Notes on a nanobody against an ArsR family regulator

The surface covered by this binder consisted of an acidic loop, the helical residues on either side of it, and neighbouring strands bearing charged and aromatic side chains. It belongs to a DNA-binding transcriptional regulator of the ArsR family from Neorhizobium, and the sequence shown may be just one domain of that protein.

Target: MPTTIHSETFLAKAAELLSAMANHKRMLILNILSKEEVSVGSLAVMTELSQLALSQHLGKLKGASLVQTRRDAQTIFYRCDSVAVIQVLATLSCIFGKTQKTSEIVGTADRKLPSVITSSLLPA

Starting nanobody (VHH): QVQLVESGGGLVQAGGSLRLSCAASGFTVSSTGTYWYRQAPGKEREWVAAIYSTGGPTEYADSVKGRFTISRDNAKNTVYLQMNSLKPEDTAVYYCYVRLGGSYWGQGTQVTVSA

Here is the predicted structure of the unmutated complex.
């Protein structure tokens, strides 16, 4: 059991993921993009970021392979398909977001709380 | 199950109007973004319009701006595409689309605009 937690590969991958996520605006971006595909312009509005600041955050997320892009003519859409990100966000929502009703999450996540990470912590 | 059913397509003369509907089941349309796409014969599927869950701005492809309007009726769990001033170039199969941990497409509705 301790071997997996102390694996150099596991620790390096985990630190890389958490480093890319460790900013409240990048967490907001990932939370939005895990639920819906959003154009760059609309994402700037939703996050209240300048185009430059948003581009810097998206660059860091894309460099960590946490977001993907799709171009449709002149519009660029971003999305997050990372299972790791989705599981971390669900775990953090469970830890910190207890006053928020899980009903808003059910529509997007099909009541699948992250059983991978939190199976020992959450009721079935 | 997530399902999307488009309706409202048909044959219309240039300059005319149609309203497409995308009836959703298995999720609430207010909880995620909904998108309209279209595919003309021999062409790749292209994005047309988006309406977002957070009340962000509606968005449109340049080719349809000012002519098409996307809207949502939460009580009917339905998203609409009002298409005005239709042109023969708008002839296509129109699809609604959502992403809810995966990609979900409707079956499409044919819109044909005659000269």
């Amino acid at each position: 059991m301790p071997t997996t937690i102390h694996s150099e590969t596991f620790l390096a991958k985990a630190a890389e993921l958490l480093s890319a996520m460790a900013n409240h605006k990048r967490m907001l971006i990932l939370n939005i993009l895990s639920k819906e595909e959003v154009s760059v312009g609309s994402l700037a509005v939703m996050t209240e970021l300048s185009q430059l600041a948003l581009s810097q955050h998206l660059g860091k997320l894309k460099g960590a392979s946490l977001v993907q892009t799709r171009r449709d003519a002149q519009t660029i859409f971003y999305r997050c398909d990372s299972v790791a990100v989705i599981q971390v966000l669900a775990t953090l929502s469970c830890i910190f977001g207890k006053t928020q009703k899980t009903s808003e999450i059910v529509g997007t996540a099909d009541r699948k709380l992250p059983s991978v990470i939190t199976s020992s912590l959450l009721p079935a | 199950q997530v399902q999307l059913v488009e309706s409202g397509g048909g044959l219309v003369q240039a300059g005319g109007s149609l309203r497409l509907s995308c009836a959703a089941s298995g999720f609430t349309v207010s909880s995620t973004g909904t998108y309209w796409y279209r595919q003309a014969p021999g062409k790749e599927r292209e994005w047309v319009a988006a309406i977002y869950s957070t009340g962000g701005p509606t968005e449109y492809a340049d080719s349809v701006k000012g002519r098409f309007t996307i809207s949502r009726d939460n009580a009917k769990n339905t998203v609409y595409l009002q298409m005005n001033s239709l042109k023969p170039e708008d002839t296509a199969v129109y699809y609604c689309y959502v992403r809810l941990g995966g990609s979900y497409w409707g079956q499409g509705t044919q819109v044909t605009v005659s000269a």

All structures and binding outcomes here were predicted by computation, and none came from an assay. Residues are numbered sequentially along each chain, without an antibody numbering scheme. Every swap was made in the binder, and each mutant was built on and compared with the working design, meaning the best one up to that point.

1. The first mutant was F27Y/S31L/Y52W. In CDR1, Phe27 and Ser31 had no steady target contact. Tyr52 in CDR2 lay against the target's Glu36, Val38, Ser42 and Met46 and hydrogen-bonded to the backbone of Ser39. When these swaps were made, predicted binding went down. No reliable pose emerged. Tryptophan may have been too bulky for the tyrosine's site, but the three swaps could not be judged separately.

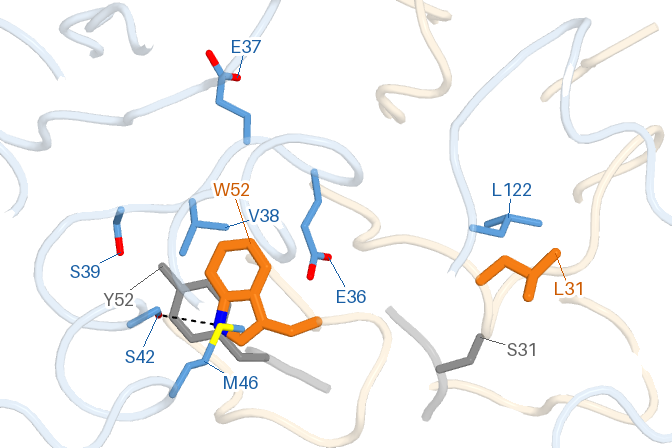
Y52W and S31L are shown with target Glu36, Val38, Ser39, Ser42 and Met46, with old side chains in gray, new ones in orange and target residues in blue. Here and below, any dashes link polar atoms that lie close in one sampled model; the text follows the consensus of the predictions, so the two can differ.

2. Y35R replaced a CDR1 tyrosine that rested on the target's Glu37 and hydrogen-bonded to its backbone. As modelled, the swap appeared to impair binding. The complex was left uncertain. Arginine might seem a natural partner for glutamate, but its flexible chain probably could not reproduce a flat ring holding a hydroxyl in place.

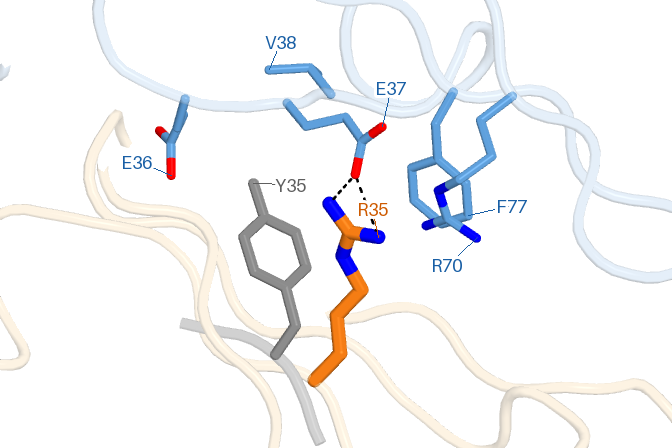
Y35R is shown with target Glu36, Glu37, Val38 and Phe77.

3. Y52N put a small amide in place of the ring that spanned the target's loop and the following helix. Carrying it, the nanobody was predicted to be a weaker binder than the working design. It could not be placed with confidence. Asparagine can form hydrogen bonds, but it likely lacked both the reach to Ser39 and the surface to cover Val38 and Met46.

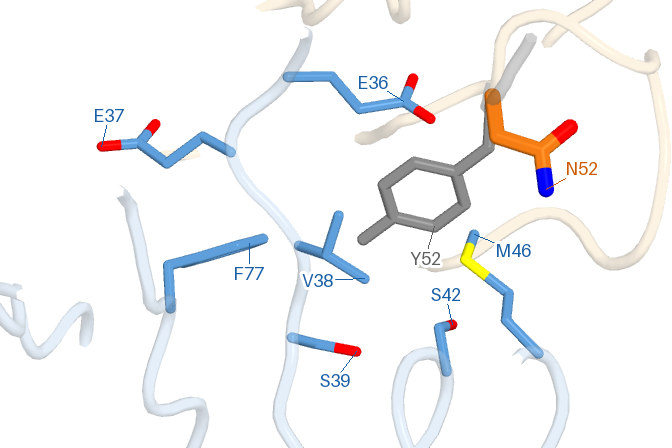
Y52N is overlaid on the working design's pose, near target Val38, Ser39, Ser42 and Met46.

4. G33I added a branched side chain in CDR1, where the glycine backbone hydrogen-bonded to the target's Glu36. With this swap, computed binding fell. No dependable pose was found. Isoleucine may have crowded the close approach to the loop, or disfavored a backbone shape that glycine allowed.

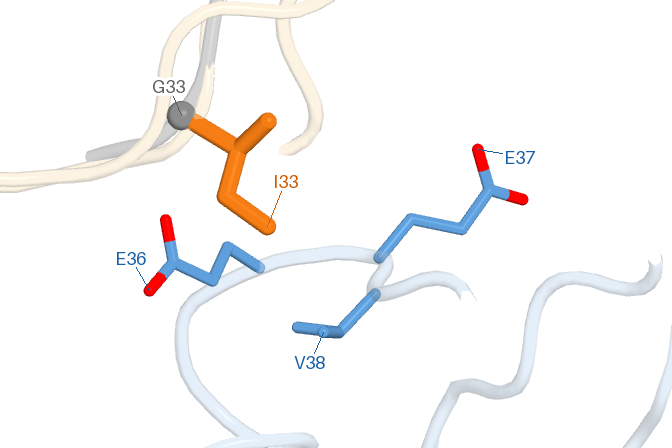
G33I is overlaid on the working design's pose, near target Glu36, Glu37 and Val38.

5. Y35F/Y52E/S53R changed the tyrosine on the target's Glu37, the tyrosine over Val38 and Met46, and a CDR2 serine that hydrogen-bonded to Glu36 through both backbone and side chain. The modelled combination appeared to weaken binding, and its placement was unresolved. Losing both tyrosine hydroxyls could have mattered, as could bringing an acid close to Glu36, but no single swap could be blamed.

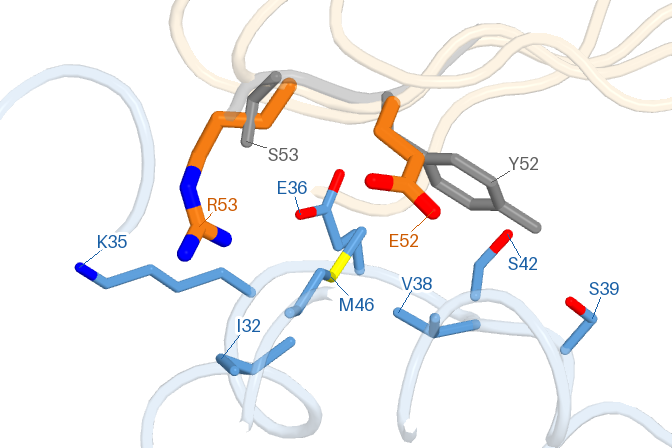
Y52E and S53R are overlaid on the working design's pose, near target Lys35, Glu36, Val38 and Met46.

6. E59L removed a CDR2 carboxylate that hydrogen-bonded to the target's Ser39 and Ser42. This mutant probably bound less well than the working design, according to the prediction. It had no convincing pose. Leucine is of similar size but cannot accept hydrogen bonds, so it presumably left both serines without their partner.

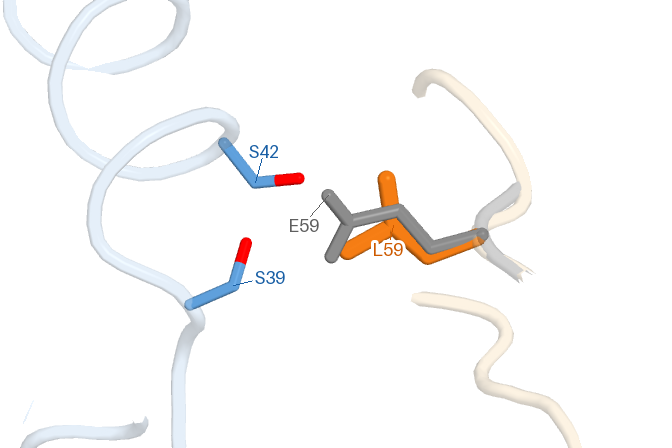
E59L is overlaid on the working design's pose, near target Ser39 and Ser42.

7. Y52K exchanged the ring lying on the target's Glu36, Val38, Ser42 and Met46 for a long, positively charged chain. Predicted binding went down, and the binder's position was again uncertain. Any attraction to Glu36 apparently could not make up for the broad packing face of tyrosine.

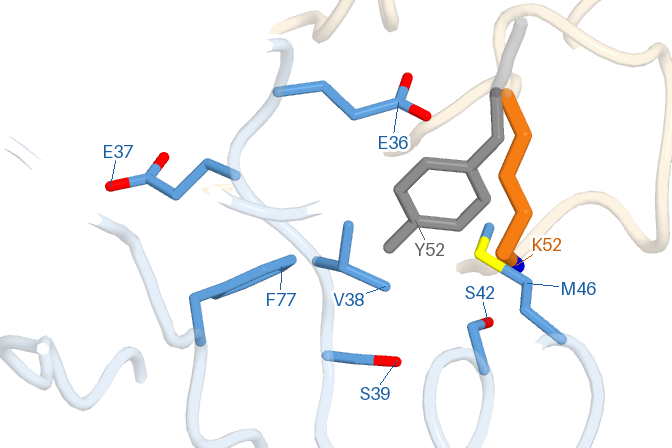
Y52K is overlaid on the working design's pose, near target Glu36, Val38, Ser42 and Met46.

8. Y52S kept a hydroxyl at the position that hydrogen-bonded to the target's Ser39 backbone, but removed the ring. In the model, this appeared to impair binding. No trustworthy complex resulted. The serine hydroxyl sits too near its own backbone to stand in for that of tyrosine, and the position seemed to need ring and hydroxyl together.

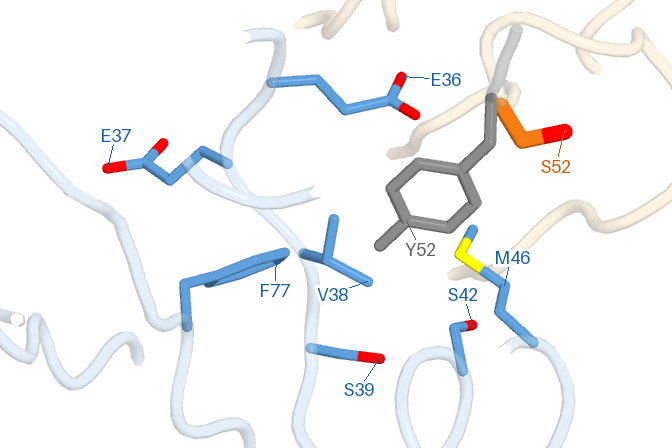
Y52S is overlaid on the working design's pose, near target Val38, Ser39, Ser42 and Met46.

9. S31T/S53R/P57R altered the Ser31 that lacked steady contact, the Ser53 bonded to the target's Glu36, and a CDR2 proline that only grazed Ser42 and Val45. Carrying these swaps, the nanobody was predicted to be a far stronger binder, and it became the working design. Arg57 hydrogen-bonded to Ser42 and lay across Ser42, Val45 and Met46. Arg53 kept the backbone bond to Glu36 and leaned on Lys35, despite their like charges, while Thr31 just brushed that lysine. Elsewhere, the binder's Thr54 settled on Met46 and its Gly33 lost the bond to Glu36. Fuller coverage of the helix was a plausible reason for the gain, though the swaps were not separated.

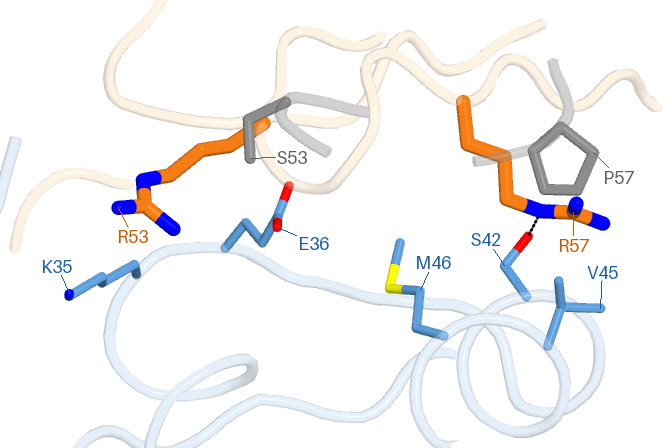
P57R and S53R are shown with target Lys35, Glu36, Ser42, Val45 and Met46.

10. R99Y replaced a CDR3 arginine that formed a salt bridge with the target's Asp81 and packed against the like-charged Arg79. When it was made, computed binding dropped sharply. The pose became unreliable. Tyrosine would have relieved the repulsion from Arg79, but the salt bridge was probably worth much more.

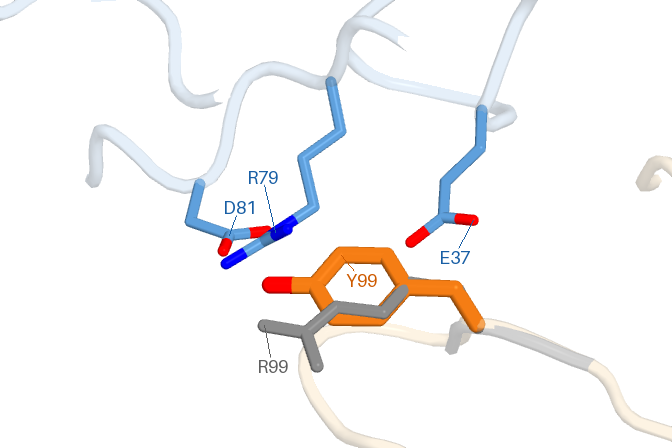
R99Y is overlaid on the working design's pose, near target Glu37, Arg79 and Asp81.

11. R57K kept the charge of the arginine that bonded to the target's Ser42 and covered Val45 and Met46. The modelled swap appeared to impair binding severely, leaving no well-defined complex. Charge alone was evidently insufficient. Arginine's longer reach and flat guanidinium group probably allowed it to pack and hydrogen-bond at once.

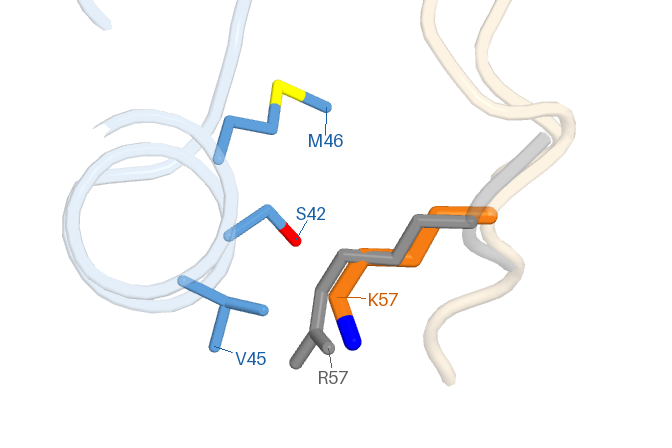
R57K is shown with target Ser42, Val45 and Met46.

12. G102R changed a CDR3 glycine that had no steady target contact. Carrying it, the nanobody was expected to bind more strongly, and the swap joined the working design. Arg102 made no lasting contact either, so the contacts did not explain the gain.

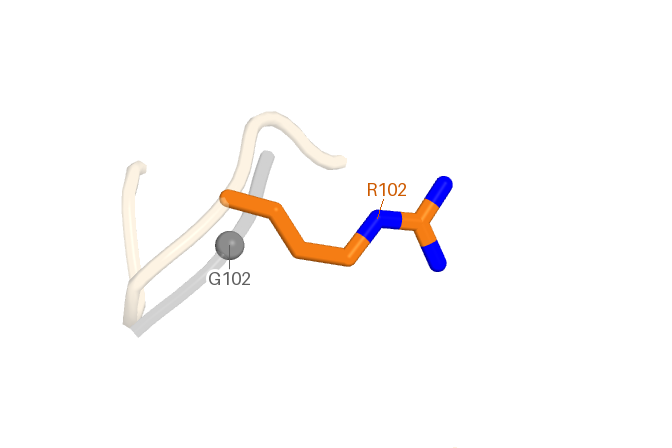
G102R is shown, with no target residue close enough to be drawn.

13. R53H replaced the arginine that leaned on the target's Lys35 and bonded through its backbone to Glu36. With this swap, predicted binding went up, and the mutant became the working design. His53 retained the backbone bond but no longer touched Lys35, and the binder's Thr54 gained packing on the target's Ile32. A shorter, mostly neutral side chain likely relieved the repulsion from the lysine.

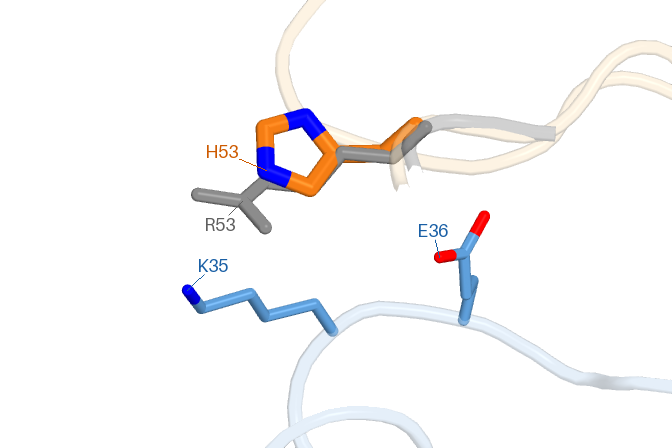
R53H is shown with target Lys35 and Glu36.

14. T32E changed a CDR1 threonine that hydrogen-bonded to the backbone of the target's Lys35. In the model, it appeared to weaken binding greatly. No credible pose remained. Glutamate cannot donate a hydrogen bond to a backbone carbonyl as threonine can, and it may also have been repelled by the target's Glu36.

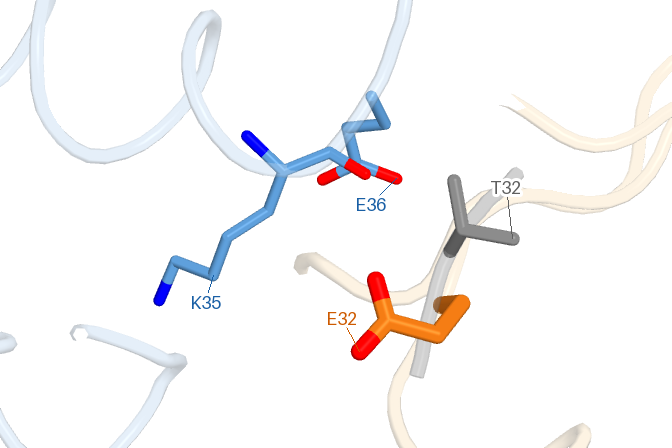
T32E is shown with target Lys35 and Glu36.

15. Y35G/T54V/Y97R altered three residues on the acidic loop. Tyr35 and the CDR3 residue Tyr97 both packed on and hydrogen-bonded to the target's Glu37, while Thr54 bonded to Glu36 and touched Ile32 and Met46. This mutant was predicted to be a far weaker binder, and its placement was uncertain. Three hydroxyls and two rings had gone at once, which probably undid the hold on the loop, but the share of each swap was unknown.

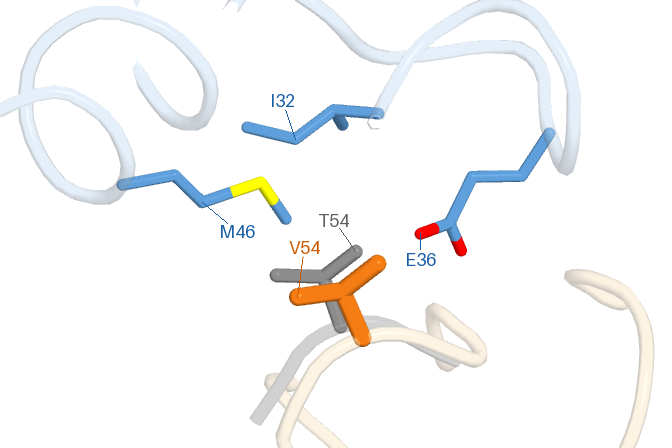
T54V is overlaid on the working design's pose, near target Ile32, Glu36 and Met46.

16. H53R/G55F/R99Y changed the histidine whose backbone bonded to the target's Glu36, a CDR2 glycine without steady contact, and the arginine that touched Glu37 and Arg79 and paired with Asp81. Computed binding fell steeply, with no reliable pose. Arginine at 53 and tyrosine at 99 had each been the poorer choice in single swaps, so little could be learned about Phe55.

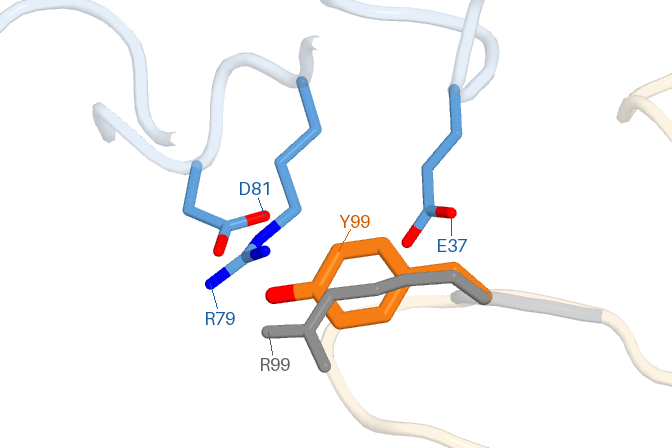
R99Y is overlaid on the working design's pose, beside target Glu37, Arg79 and Asp81.

17. Y35F removed only the hydroxyl from the tyrosine that rested on the target's Glu37 and bonded to its backbone. As modelled, it appeared to impair binding greatly. Phe35 packed on Glu37 and Phe77, but the hydrogen bond was gone and the pose shifted. The binder's Thr54 lost its packing on Ile32, Arg57 on Met46, and Tyr97 on Glu37. That one hydroxyl seemed to hold the wider interface in register.

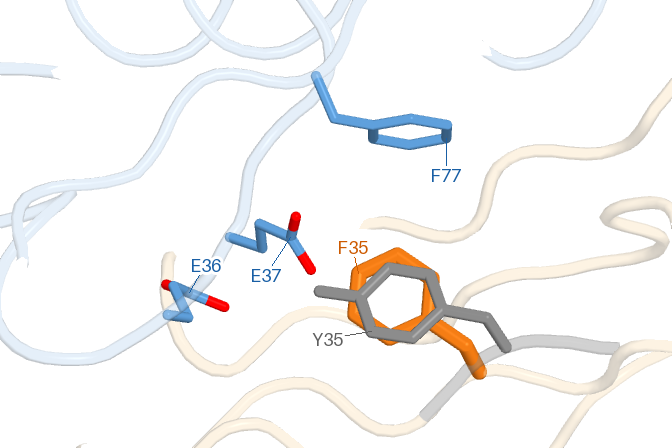
Y35F is shown with target Glu36, Glu37 and Phe77.

The best design overall was mutant 13, which differed from the start by S31T/S53H/P57R/G102R. It was predicted to bind far better than the starting nanobody, and its interface was modelled with confidence.

Final nanobody: QVQLVESGGGLVQAGGSLRLSCAASGFTVSTTGTYWYRQAPGKEREWVAAIYHTGGRTEYADSVKGRFTISRDNAKNTVYLQMNSLKPEDTAVYYCYVRLGRSYWGQGTQVTVSA

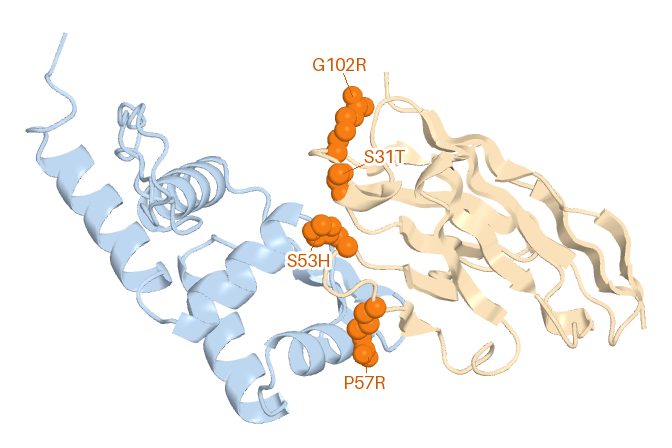
The whole final complex is shown with the target in pale blue, the binder in pale orange and the side chains that differ from the start as orange spheres.

For this target, the predictions favored hydroxyl groups placed precisely along the stretch from Lys35 to Ser39. On the binder, that meant threonine at 32 and tyrosines at 35 and 52, all bonding to target backbone, with the ring at 52 also covering Val38 and Met46. Thr54 and Tyr97 engaged the target's Glu36 and Glu37, although neither was changed alone. Against the following helix, the preferred binder residues were arginine at 57, which lysine could not replace, and glutamate at 59 for the two serines. Arginine at 99 suited the target's Asp81.

The binder's framework residues Tyr37 and Trp47 met the target's strands, the first at Arg70 and the second at Asp72, Thr75 and Phe77, but went untested. The predictions also preferred histidine over arginine at binder position 53 and, for no evident reason, arginine at 102. They disfavored bulk at 33, an acid at 32, removing the hydroxyl at 35, and trading either interface tyrosine at 35 or 52 for a positive charge simply because the target's loop is acidic.